# An antibody Fv against the single-stranded DNA-binding protein of Faecalibaculum rodentium

The binder covered a surface of this single-stranded DNA-binding protein built from strands and their connecting loops. A tyrosine-bearing loop lay beside a hydrophobic patch around a tryptophan, bordered by acidic and basic side chains.

Target sequence: MLNVFCISGTVINKPELTVMPYDIKQCEITIAVKRPYANAQGIYEDDLITLETWRGLADIASLIAPGTRINATGRVDARINEKRPTERPQYAFVTTRLDIVS

Starting Fv: VH: QVQLVQSGAEVKKPGASVKVSCKASGYSSSNYYINWVRQATGQGLEWMGGMFPLVGDGGYAQKFQGRVTMTTNTAISTAYMELSSLRSEDTAVYYCVRLYFSLTSGSVILFFDPWGQGTLVTVSS VL: QSVLTQPPSASGTPGQRVTISCSGSSSIMRRYSVSWYQQLPGTAPKLLIYSNSNRPSGVPDRFSGSKSGTSASLAIGGLQSEDEADYYCAAIRPKSKEPTVFGGGTRLTVL

This is the structural model for those sequences.
């Protein structure tokens, strides 16, 4: 039952802390992940990946400035639109470890 | 669409414990808040507690602190509520229910839907 | 925690409009939205109104909700015999380990 992601990138948003039910903290971080190949114009484009952090990790994530390089690990959580359950799931990157790369 | 299906009725003696299960059928299981609400015959709804399985955290009503334990087994999309040291006043129908949460444009949306079918727990000597 | 107060009973005849009130402290009622639940005899509660006035899909438009000041109201127009049920209001606070407060419930009788 392997479900793990490992992603490195540069933070592009100002992460903000959200308080969820039961006083549970959440913070979303969006990172730019450079593709390992260039397009036809020689430009390396970015993938934008939004990471979810929870509880104490959310507190840490909310303090990270845009432009910071991070490494993140966690699991991929599938989210189904209950109104349209046959649609392709949306995926959340539930982050369990987050390291700032200096 | 998610449905919540609960375990069957239980008859218990005072001092025993009961563990009610709540299985999410259909598709989604991980990103929602599971709550337990009970209702004694002819009485109102009483919130007991809830948890968020994704992070393994939640809260209990103070009245039940020390007697209630709420757990999940995410591999089988099942939540459990265990109530110990049962008394006759614990005779009730026990519901599991999802707390829907959404944050949109400065608005917080919160409500209970769907509800499980309920589990009657009878405590008698 | 604040207590939400509902009248214990209400009644009406078919075709009439009936309202059920739900009141609480200003700390709850000004800051948090109200949801309403219908419980038919022998069944689980069913969501009727959320965010003070919104109807989920499948709820007839004769059901309406509103909130003003420290009071919320559920209105049932064109009353039908199938509306005979218990009705509960609730307020839910995300910044709390005990987020949920239910009203005491109102038993609606259709005469």
């Amino acid at each position: 039952m392997l479900n793990v992601f490992c992603i490195s990138g540069t933070v592009i948003n100002k992460p903000e802390l959200t308080v969820m039910p039961y006083d549970i903290k959440q913070c979303e971080i969006t990172i730019a992940v450079k593709r390992p190949y260039a397009n036809a114009q020689g430009i390396y484009e970015d993938d934008l990946i939004t990471l979810e952090t929870w509880r104490g990790l959310a507190d840490i994530a909310s303090l990270i400035a845009p432009g910071t390089r991070i490494n993140a690990t966690g699991r991929v959580d599938a989210r189904i639109n209950e109104k349209r359950p046959t649609e392709r799931p949306q995926y959340a990157f539930v982050t369990t470890r987050l390291d700032i790369v200096s | 669409q998610v449905q919540l299906v609960q375990s069957g009725a239980e008859v218990k003696k005072p001092g025993a414990s009961v563990k009610v299960s709540c299985k999410a059928s259909g598709y989604s299981s991980s990103n929602y808040y599971i709550n337990w609400v009970r209702q004694a015959t002819g009485q109102g709804l009483e919130w007991m507690g809830g948890m968020f399985p994704l992070v393994g955290d939640g809260g209990y009503a103070q009245k039940f602190q020390g007697r209630v334990t709420m757990t999940t087994n995410t591999a089988i999309s099942t939540a459990y509520m265990e109530l110990s040291s049962l008394r006759s006043e614990d005779t009730a129908v026990y519901y599991c229910v999802r707390l829907y949460f959404s944050l949109t444009s400065g608005s917080v949306i919160l409500f209970f839907d769907p509800w499980g079918q309920g589990t009657l727990v009878t405590v008698s000597s | 925690q604040s207590v939400l107060t509902q009248p214990p009973s209400a009644s009406g005849t078919p075709g009439q409009r009936v309202t059920i009130s739900c009141s609480g402290s200003s700390s709850i009622m000004r800051r948090y939205s109200v949801s309403w639940y219908q419980q038919l005899p022998g069944t689980a509660p069913k969501l009727l109104i959320y965010s003070n006035s919104n109807r989920p899909s499948g709820v007839p438009d004769r059901f309406s909700g509103s909130k003003s000041g420290t009071s919320a109201s559920l209105a049932i127009g064109g009353l039908q015999s199938e509306d005979e049920a218990d009705y509960y209001c609730a307020a839910i606070r995300p910044k709390s380990k005990e987020p949920t407060v239910f009203g005491g419930g109102t038993r609606l009788t259709v005469l």

All structures and effects on binding came from computation, and none was measured. Binder residues are labelled HC (heavy chain) or LC (light chain) and numbered sequentially along each chain; residues without a chain label belong to the target.

At the start, HC Tyr33, HC Asn35, HC Trp47, LC Lys97 and LC Pro99 surrounded target Tyr22. The second HC binding loop covered Ile24 and Trp54, the third lay against Met20 and Pro21, and the first reached Asp77, Arg79 and Ile80. Each design was made from the parent sequence, meaning the best one up to that point.

## 1. HC 31, HC 33 and LC 96

The substitutions were HC asparagine 31 to arginine, HC tyrosine 33 to phenylalanine and LC serine 96 to valine. The asparagine had rested on Arg79 and the tyrosine on Pro21 and Tyr22, while the serine grazed Tyr22 and Asp23. Bearing these substitutions, the binder was predicted to bind much less strongly. No reliable complex emerged, though placing arginine beside Arg79 may have caused repulsion.

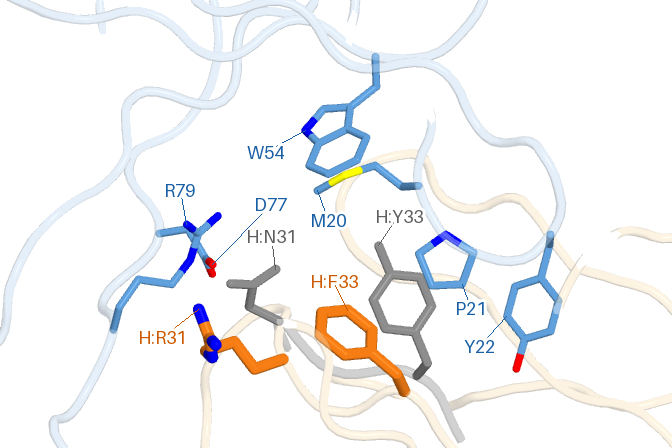
HC Arg31 and HC Phe33 overlaid on the parent pose near Pro21, Tyr22 and Arg79, with old side chains gray, new ones orange and target residues blue. Only one of the repeated predictions is pictured each time, with dashes for its possible hydrogen bonds; some don't hold up in repeat predictions, and the text doesn't count them.

## 2. HC 34, HC 52 and LC 99

This design changed HC isoleucine 34 to phenylalanine, HC phenylalanine 52 to tryptophan and LC proline 99 to glutamine. HC Phe52 had covered Ile24 and Trp54; the proline had packed against Tyr22, which the isoleucine only brushed. Predicted affinity was far lower than for the parent sequence. The binder could not be placed with confidence, perhaps because larger rings crowded the site.

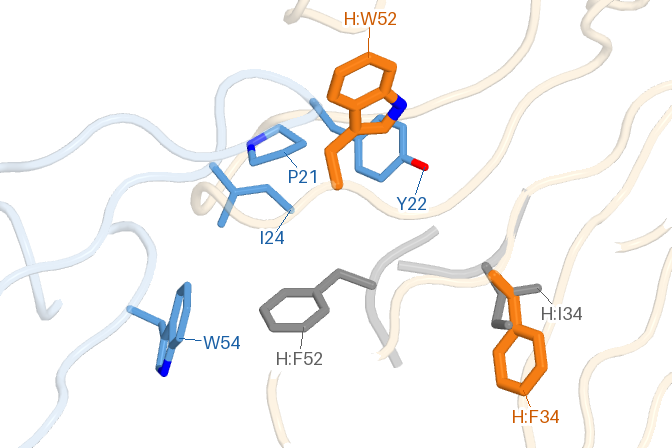
HC Trp52 and HC Phe34 overlaid near Tyr22, Ile24 and Trp54.

## 3. HC 31 and LC 96

Changing HC asparagine 31 to aspartate and LC serine 96 to glutamine altered the neighbour of Arg79 and a marginal contact with Tyr22 and Asp23. When introduced together, they greatly impaired modelled binding. Aspartate might have been expected to suit Arg79, and without a dependable structure the loss went unexplained.

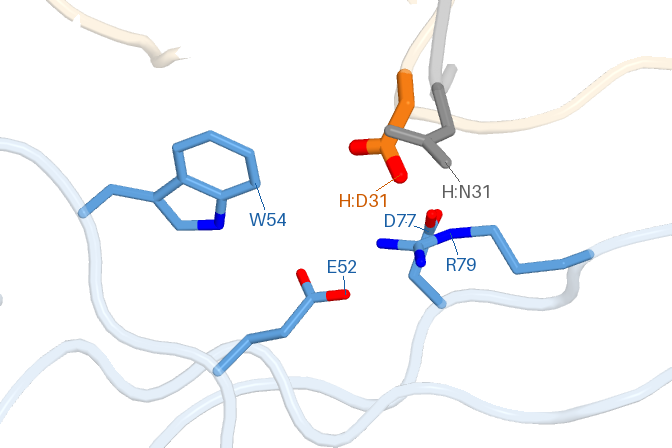
HC Asp31 overlaid near Glu52, Asp77 and Arg79.

## 4. LC 95 and LC 96

The substitutions were LC lysine 95 to arginine, where the lysine had touched Val19, and LC serine 96 to leucine, at the edge of Tyr22 and Asp23. With this pair, the binder was expected to bind far more weakly. Its position was uncertain. Every larger replacement for LC Ser96 had so far accompanied a loss, suggesting that this turn preferred a small residue.

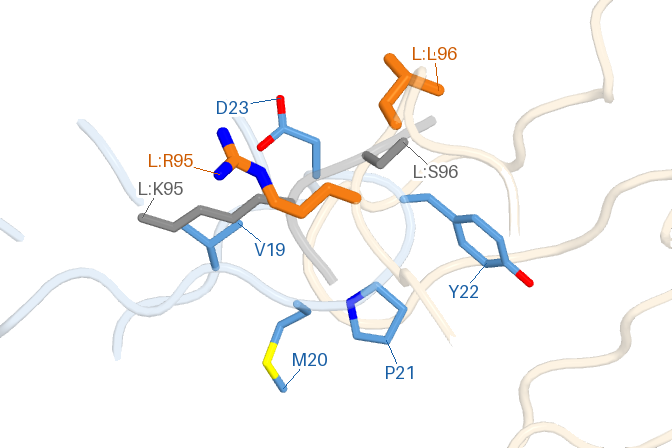
LC Arg95 and LC Leu96 overlaid near Val19, Tyr22 and Asp23.

## 5. HC 33, HC 52 and HC 99

This design combined HC tyrosine 33 to phenylalanine, HC phenylalanine 52 to leucine and HC leucine 99 to valine. HC Tyr33 had met Pro21 and Tyr22, HC Phe52 had met Ile24 and Trp54, and HC Leu99 had met Pro21. Computed affinity fell far below that of the parent sequence. No trustworthy pose remained; trimming all three side chains may have removed too much packing at once.

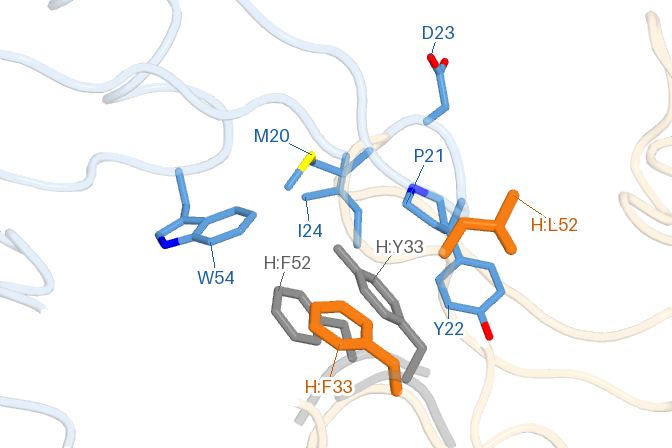
HC Leu52 and HC Phe33 overlaid near Pro21, Tyr22, Ile24 and Trp54.

## 6. HC 50, HC 54 and HC 55

The substitutions were HC glycine 50 to serine, HC leucine 54 to aspartate and HC valine 55 to tyrosine. The glycine had skimmed Tyr22, the leucine had covered Trp54 and Val94, and the valine had touched Ile24, Trp54 and Arg55. Together they severely impaired predicted binding. New contacts could not be assigned, but burying a carboxylate against the hydrophobic patch was a plausible cost.

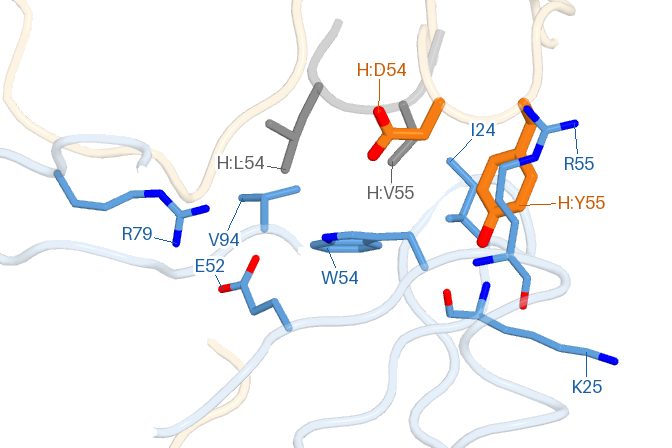
HC Tyr55 and HC Asp54 overlaid near Ile24, Trp54, Arg55 and Val94.

## 7. HC 101 and HC 103

This design changed HC phenylalanine 101 to aspartate and HC leucine 103 to phenylalanine. The original ring had lain on Met20 and Pro21, while the leucine scarcely reached Thr18. Bearing both, the binder was modelled as binding much less strongly. It had no clear placement, possibly because aspartate could not replace a ring against nonpolar side chains.

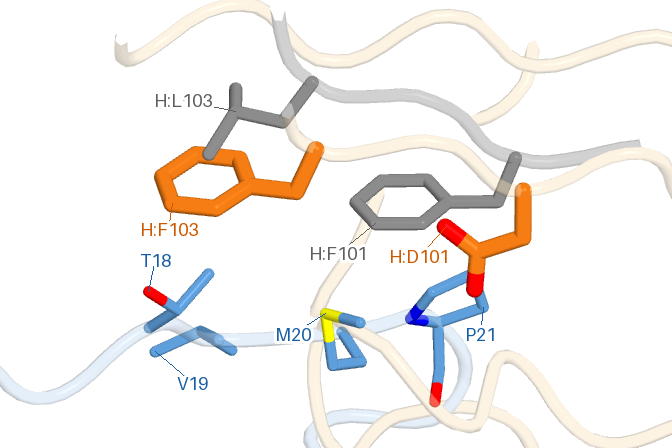
HC Phe103 and HC Asp101 overlaid near Thr18, Met20 and Pro21.

## 8. HC 31 and HC 101

Changing HC asparagine 31 to serine and HC phenylalanine 101 to leucine shrank the side chains facing Arg79 and the Met20–Pro21 pair, respectively. Against the parent sequence, predicted affinity was much lower. The geometry was unresolved, but the result suggested that hydrophobicity alone might not suffice at HC 101.

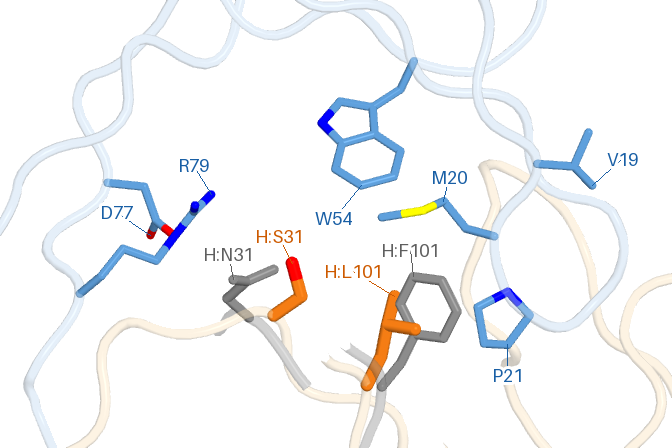
HC Leu101 and HC Ser31 overlaid near Met20, Pro21 and Arg79.

## 9. HC 33 and HC 52

The substitutions were HC tyrosine 33 to lysine and HC phenylalanine 52 to leucine. The first ring had contacted Pro21 and Tyr22, and the second Ile24 and Trp54. Introducing the pair sharply weakened computed binding. No credible complex was obtained; a flexible, charged lysine probably suited the target's proline and tyrosine rings poorly.

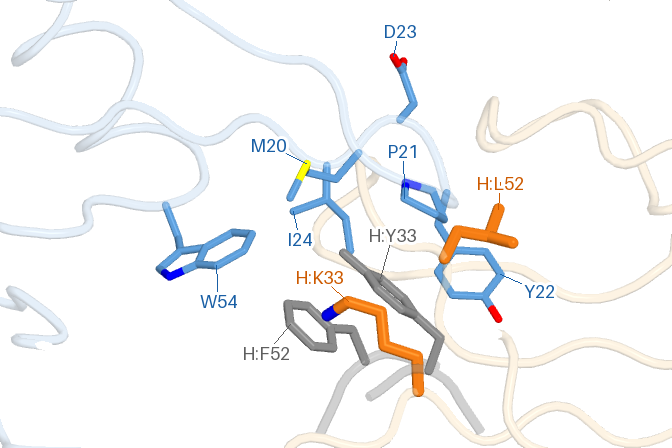
HC Lys33 and HC Leu52 overlaid near Pro21, Tyr22, Ile24 and Trp54.

## 10. HC 57 and HC 101

This design changed HC aspartate 57 to glycine and HC phenylalanine 101 to tyrosine. The aspartate had touched Ile24 and formed a salt bridge with Arg55, and the phenylalanine had covered Met20 and Pro21. So altered, the binder was predicted to bind less strongly. With the pose in doubt, either the missing salt bridge or the added hydroxyl could have been responsible.

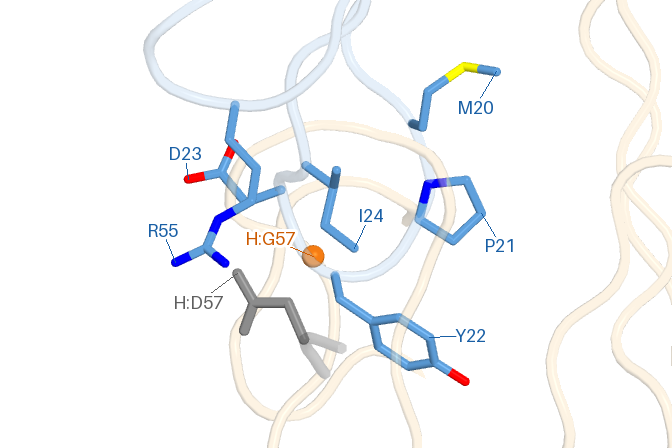
HC Gly57 overlaid near Ile24 and Arg55.

## 11. HC 33, LC 94 and LC 97

The parent sequence, still the starting Fv, received HC tyrosine 33 to phenylalanine, LC proline 94 to histidine and LC lysine 97 to arginine. The tyrosine had rested on Pro21 and Tyr22, the proline had shared a backbone hydrogen bond with Asp23, and the lysine had lain against Tyr22 and hydrogen-bonded to its backbone. Predicted affinity was higher, and all three substitutions were carried forward.

LC His94 packed along Val19, Met20 and Pro21 and made backbone-to-backbone hydrogen bonds with Tyr22 and Asp23. LC Arg97 kept the bond to Tyr22 but leaned on Asp23, and HC Phe33 preserved the earlier packing. Elsewhere, HC Tyr27 gained a hydrogen bond to the Ala78 backbone, HC Met51 and HC Phe52 engaged Tyr22, and HC Val55 lost its backbone bond to Arg55. Replacing proline frees a backbone NH, which may have improved pairing with the target loop, although no substitution was tested alone.

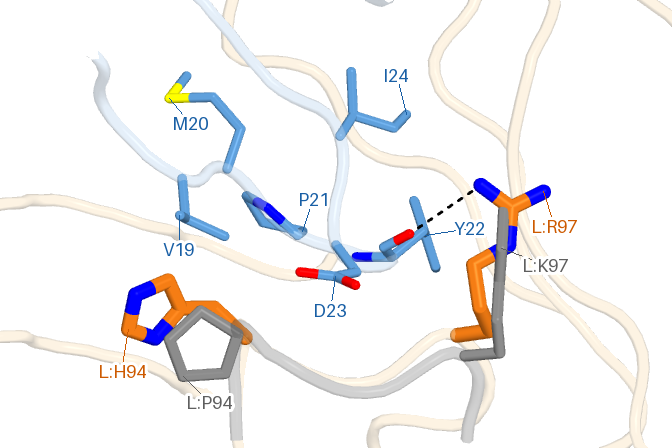
LC His94 and LC Arg97 beside the target stretch from Val19 to Ile24.

## 12. HC 52 and HC 56

This design changed HC phenylalanine 52 to leucine and HC glycine 56 to glutamate. The ring had touched Tyr22, Ile24 and Trp54, whereas the glycine had no consistent partner. When introduced into this binder, the pair improved predicted binding and joined the parent sequence.

HC Leu52 touched only Trp54, and HC Glu56 made no lasting contact. HC Phe33 now reached Met20, while LC Arg97 left Asp23. The smaller leucine may have let its neighbours settle differently, but the contacts did not clearly explain the gain. Its presence in designs 5 and 9 suggested that the accompanying residues mattered.

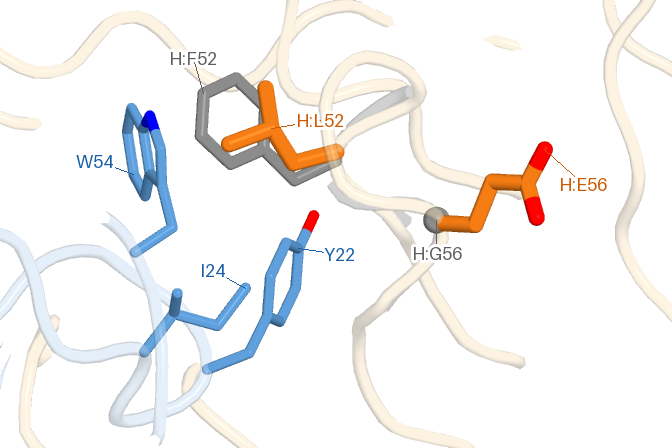
HC Leu52 and HC Glu56 shown with Tyr22, Ile24 and Trp54.

## 13. HC 31 and LC 95

The substitutions were HC asparagine 31 to arginine and LC lysine 95 to arginine, at positions that had touched Arg79 and Val19, respectively. Bearing both, the binder was expected to bind less strongly than the updated parent sequence. HC Arg31 formed a salt bridge with Glu52 and packed against Trp54 and Arg79. LC Arg95 stayed on Val19, and HC Phe33 lost Met20. Repulsion from Arg79 may have outweighed the new salt bridge.

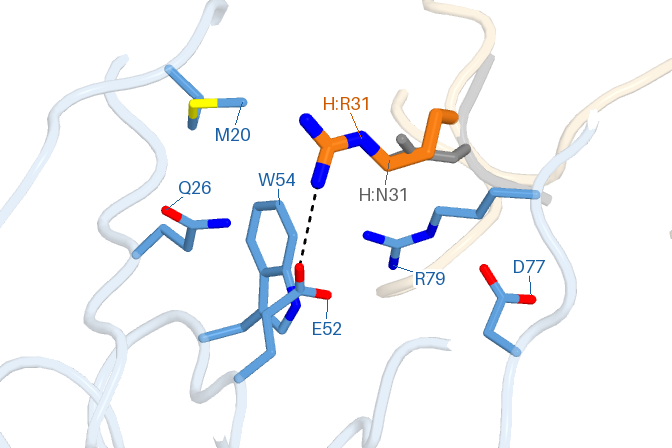
HC Arg31 among Glu52, Trp54, Asp77 and Arg79.

## 14. HC 31, LC 92 and LC 95

This design combined HC asparagine 31 to arginine, LC isoleucine 92 to histidine and LC lysine 95 to arginine. The asparagine had met Arg79 and the lysine Val19; the isoleucine had no regular contact. Modelled affinity was lower than for the parent sequence. HC Arg31 lay against Arg79 without the Glu52 bridge, again suggesting repulsion. LC His92 found no partner, LC Arg95 retained Val19, and HC Phe33 lost Met20.

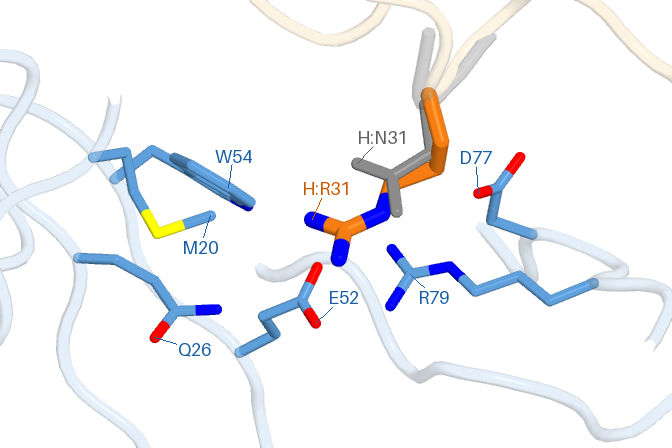
HC Arg31 shown with Glu52, Trp54 and Arg79.

## 15. HC 31 and LC 96

The substitutions were HC asparagine 31 to arginine, beside Arg79, and LC serine 96 to valine, where the backbone by now hydrogen-bonded to that of Tyr22. Their introduction impaired computed binding. The valine kept that bond, HC Tyr32 gained packing against Glu82, and HC Arg31 bridged to Glu52 while touching Trp54 and Arg79. Neighbouring positive charges remained the likeliest common cause, though the arginine was never isolated.

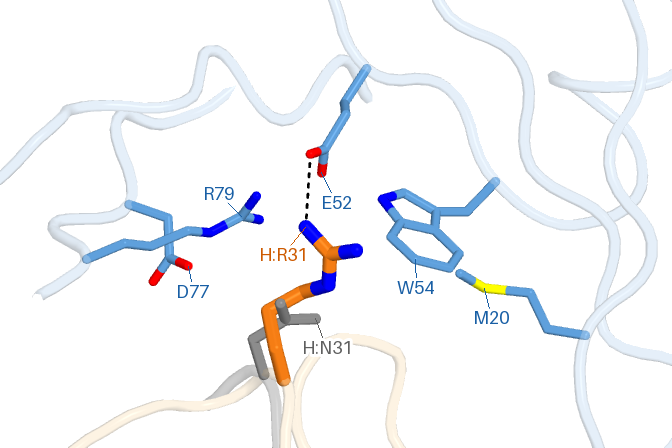
HC Arg31 with Glu52, Trp54, Asp77 and Arg79.

## 16. HC 31, HC 32 and LC 95

This design changed HC asparagine 31 to leucine, HC tyrosine 32 to arginine and LC lysine 95 to glutamate. The old residues had, in turn, touched Arg79, hydrogen-bonded to Glu82 and rested on Val19. The binder was predicted to bind with about the same strength, and the parent sequence was retained.

HC Leu31 lost steady contact, HC Arg32 approached the like-charged Arg79, and LC Glu95 still touched Val19. HC Ser30 lost its hydrogen bond to Asp77, as did HC Met51 and LC Ser96 theirs to Tyr22. New packing of HC Leu52 on Ile24 and a bond from LC His94 to the Val19 backbone may have compensated.

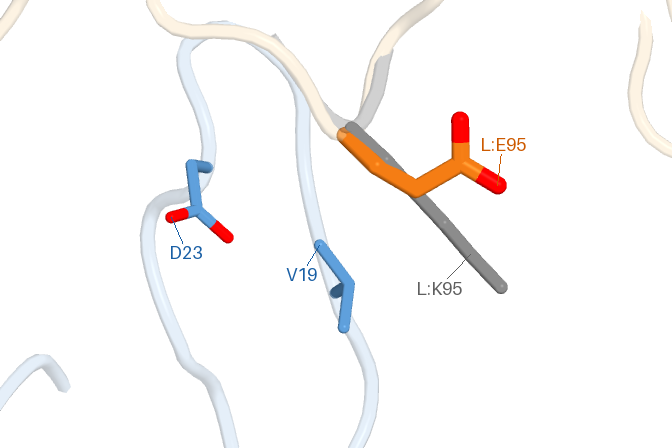
LC Glu95 shown with Val19 and Asp23.

## The resulting binder and the target's preferences

The best overall was design 12: VH: QVQLVQSGAEVKKPGASVKVSCKASGYSSSNYFINWVRQATGQGLEWMGGMLPLVEDGGYAQKFQGRVTMTTNTAISTAYMELSSLRSEDTAVYYCVRLYFSLTSGSVILFFDPWGQGTLVTVSS VL: QSVLTQPPSASGTPGQRVTISCSGSSSIMRRYSVSWYQQLPGTAPKLLIYSNSNRPSGVPDRFSGSKSGTSASLAIGGLQSEDEADYYCAAIRHKSREPTVFGGGTRLTVL

It carried HC Phe33, HC Leu52, HC Glu56, LC His94 and LC Arg97. Its predicted binding was far better than that of the starting Fv, with moderate confidence in the modelled interface.

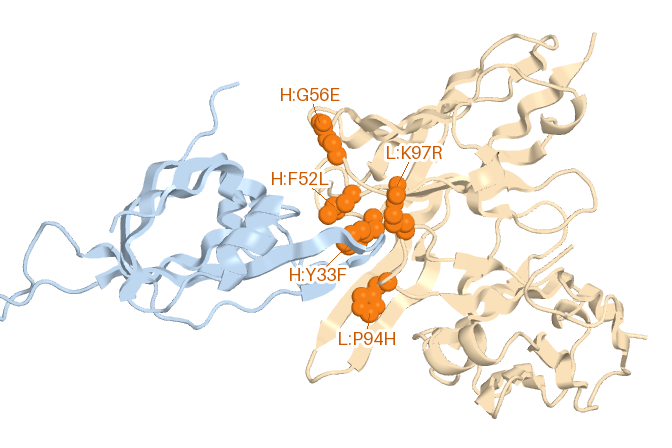
The whole final complex, with the target pale blue, the binder pale orange and side chains that differ from the start as orange spheres.

The predictions favored a close fit around the target stretch from Val19 to Asp23. Nonpolar HC Phe33, HC Leu99 and HC Phe101 covered Pro21, with both rings also reaching Met20. Tyr22 was held by packing from HC Phe33 and LC Pro99, and by hydrogen bonds from HC Asn35 and the backbones of HC Met51, LC His94 and LC Ser96.

Over Trp54, they favored the aliphatic set of HC Leu52, HC Leu54 and HC Val55, with HC Asp57 beside Ile24 and Arg55. At the charged border, they favored neutral polar HC Ser30 and HC Asn31 against Asp77 and Arg79, and HC Tyr32 and basic HC Arg98 against Glu82.

The predictions argued against arginine at HC 31, charged residues at HC 33, HC 54 or HC 101, and larger side chains at LC 96. Because substitutions always came in groups, these preferences were inferences, and a substitution from a weaker design could still merit another try: HC Phe33 and HC Leu52 both appeared in large predicted losses before entering the best sequence.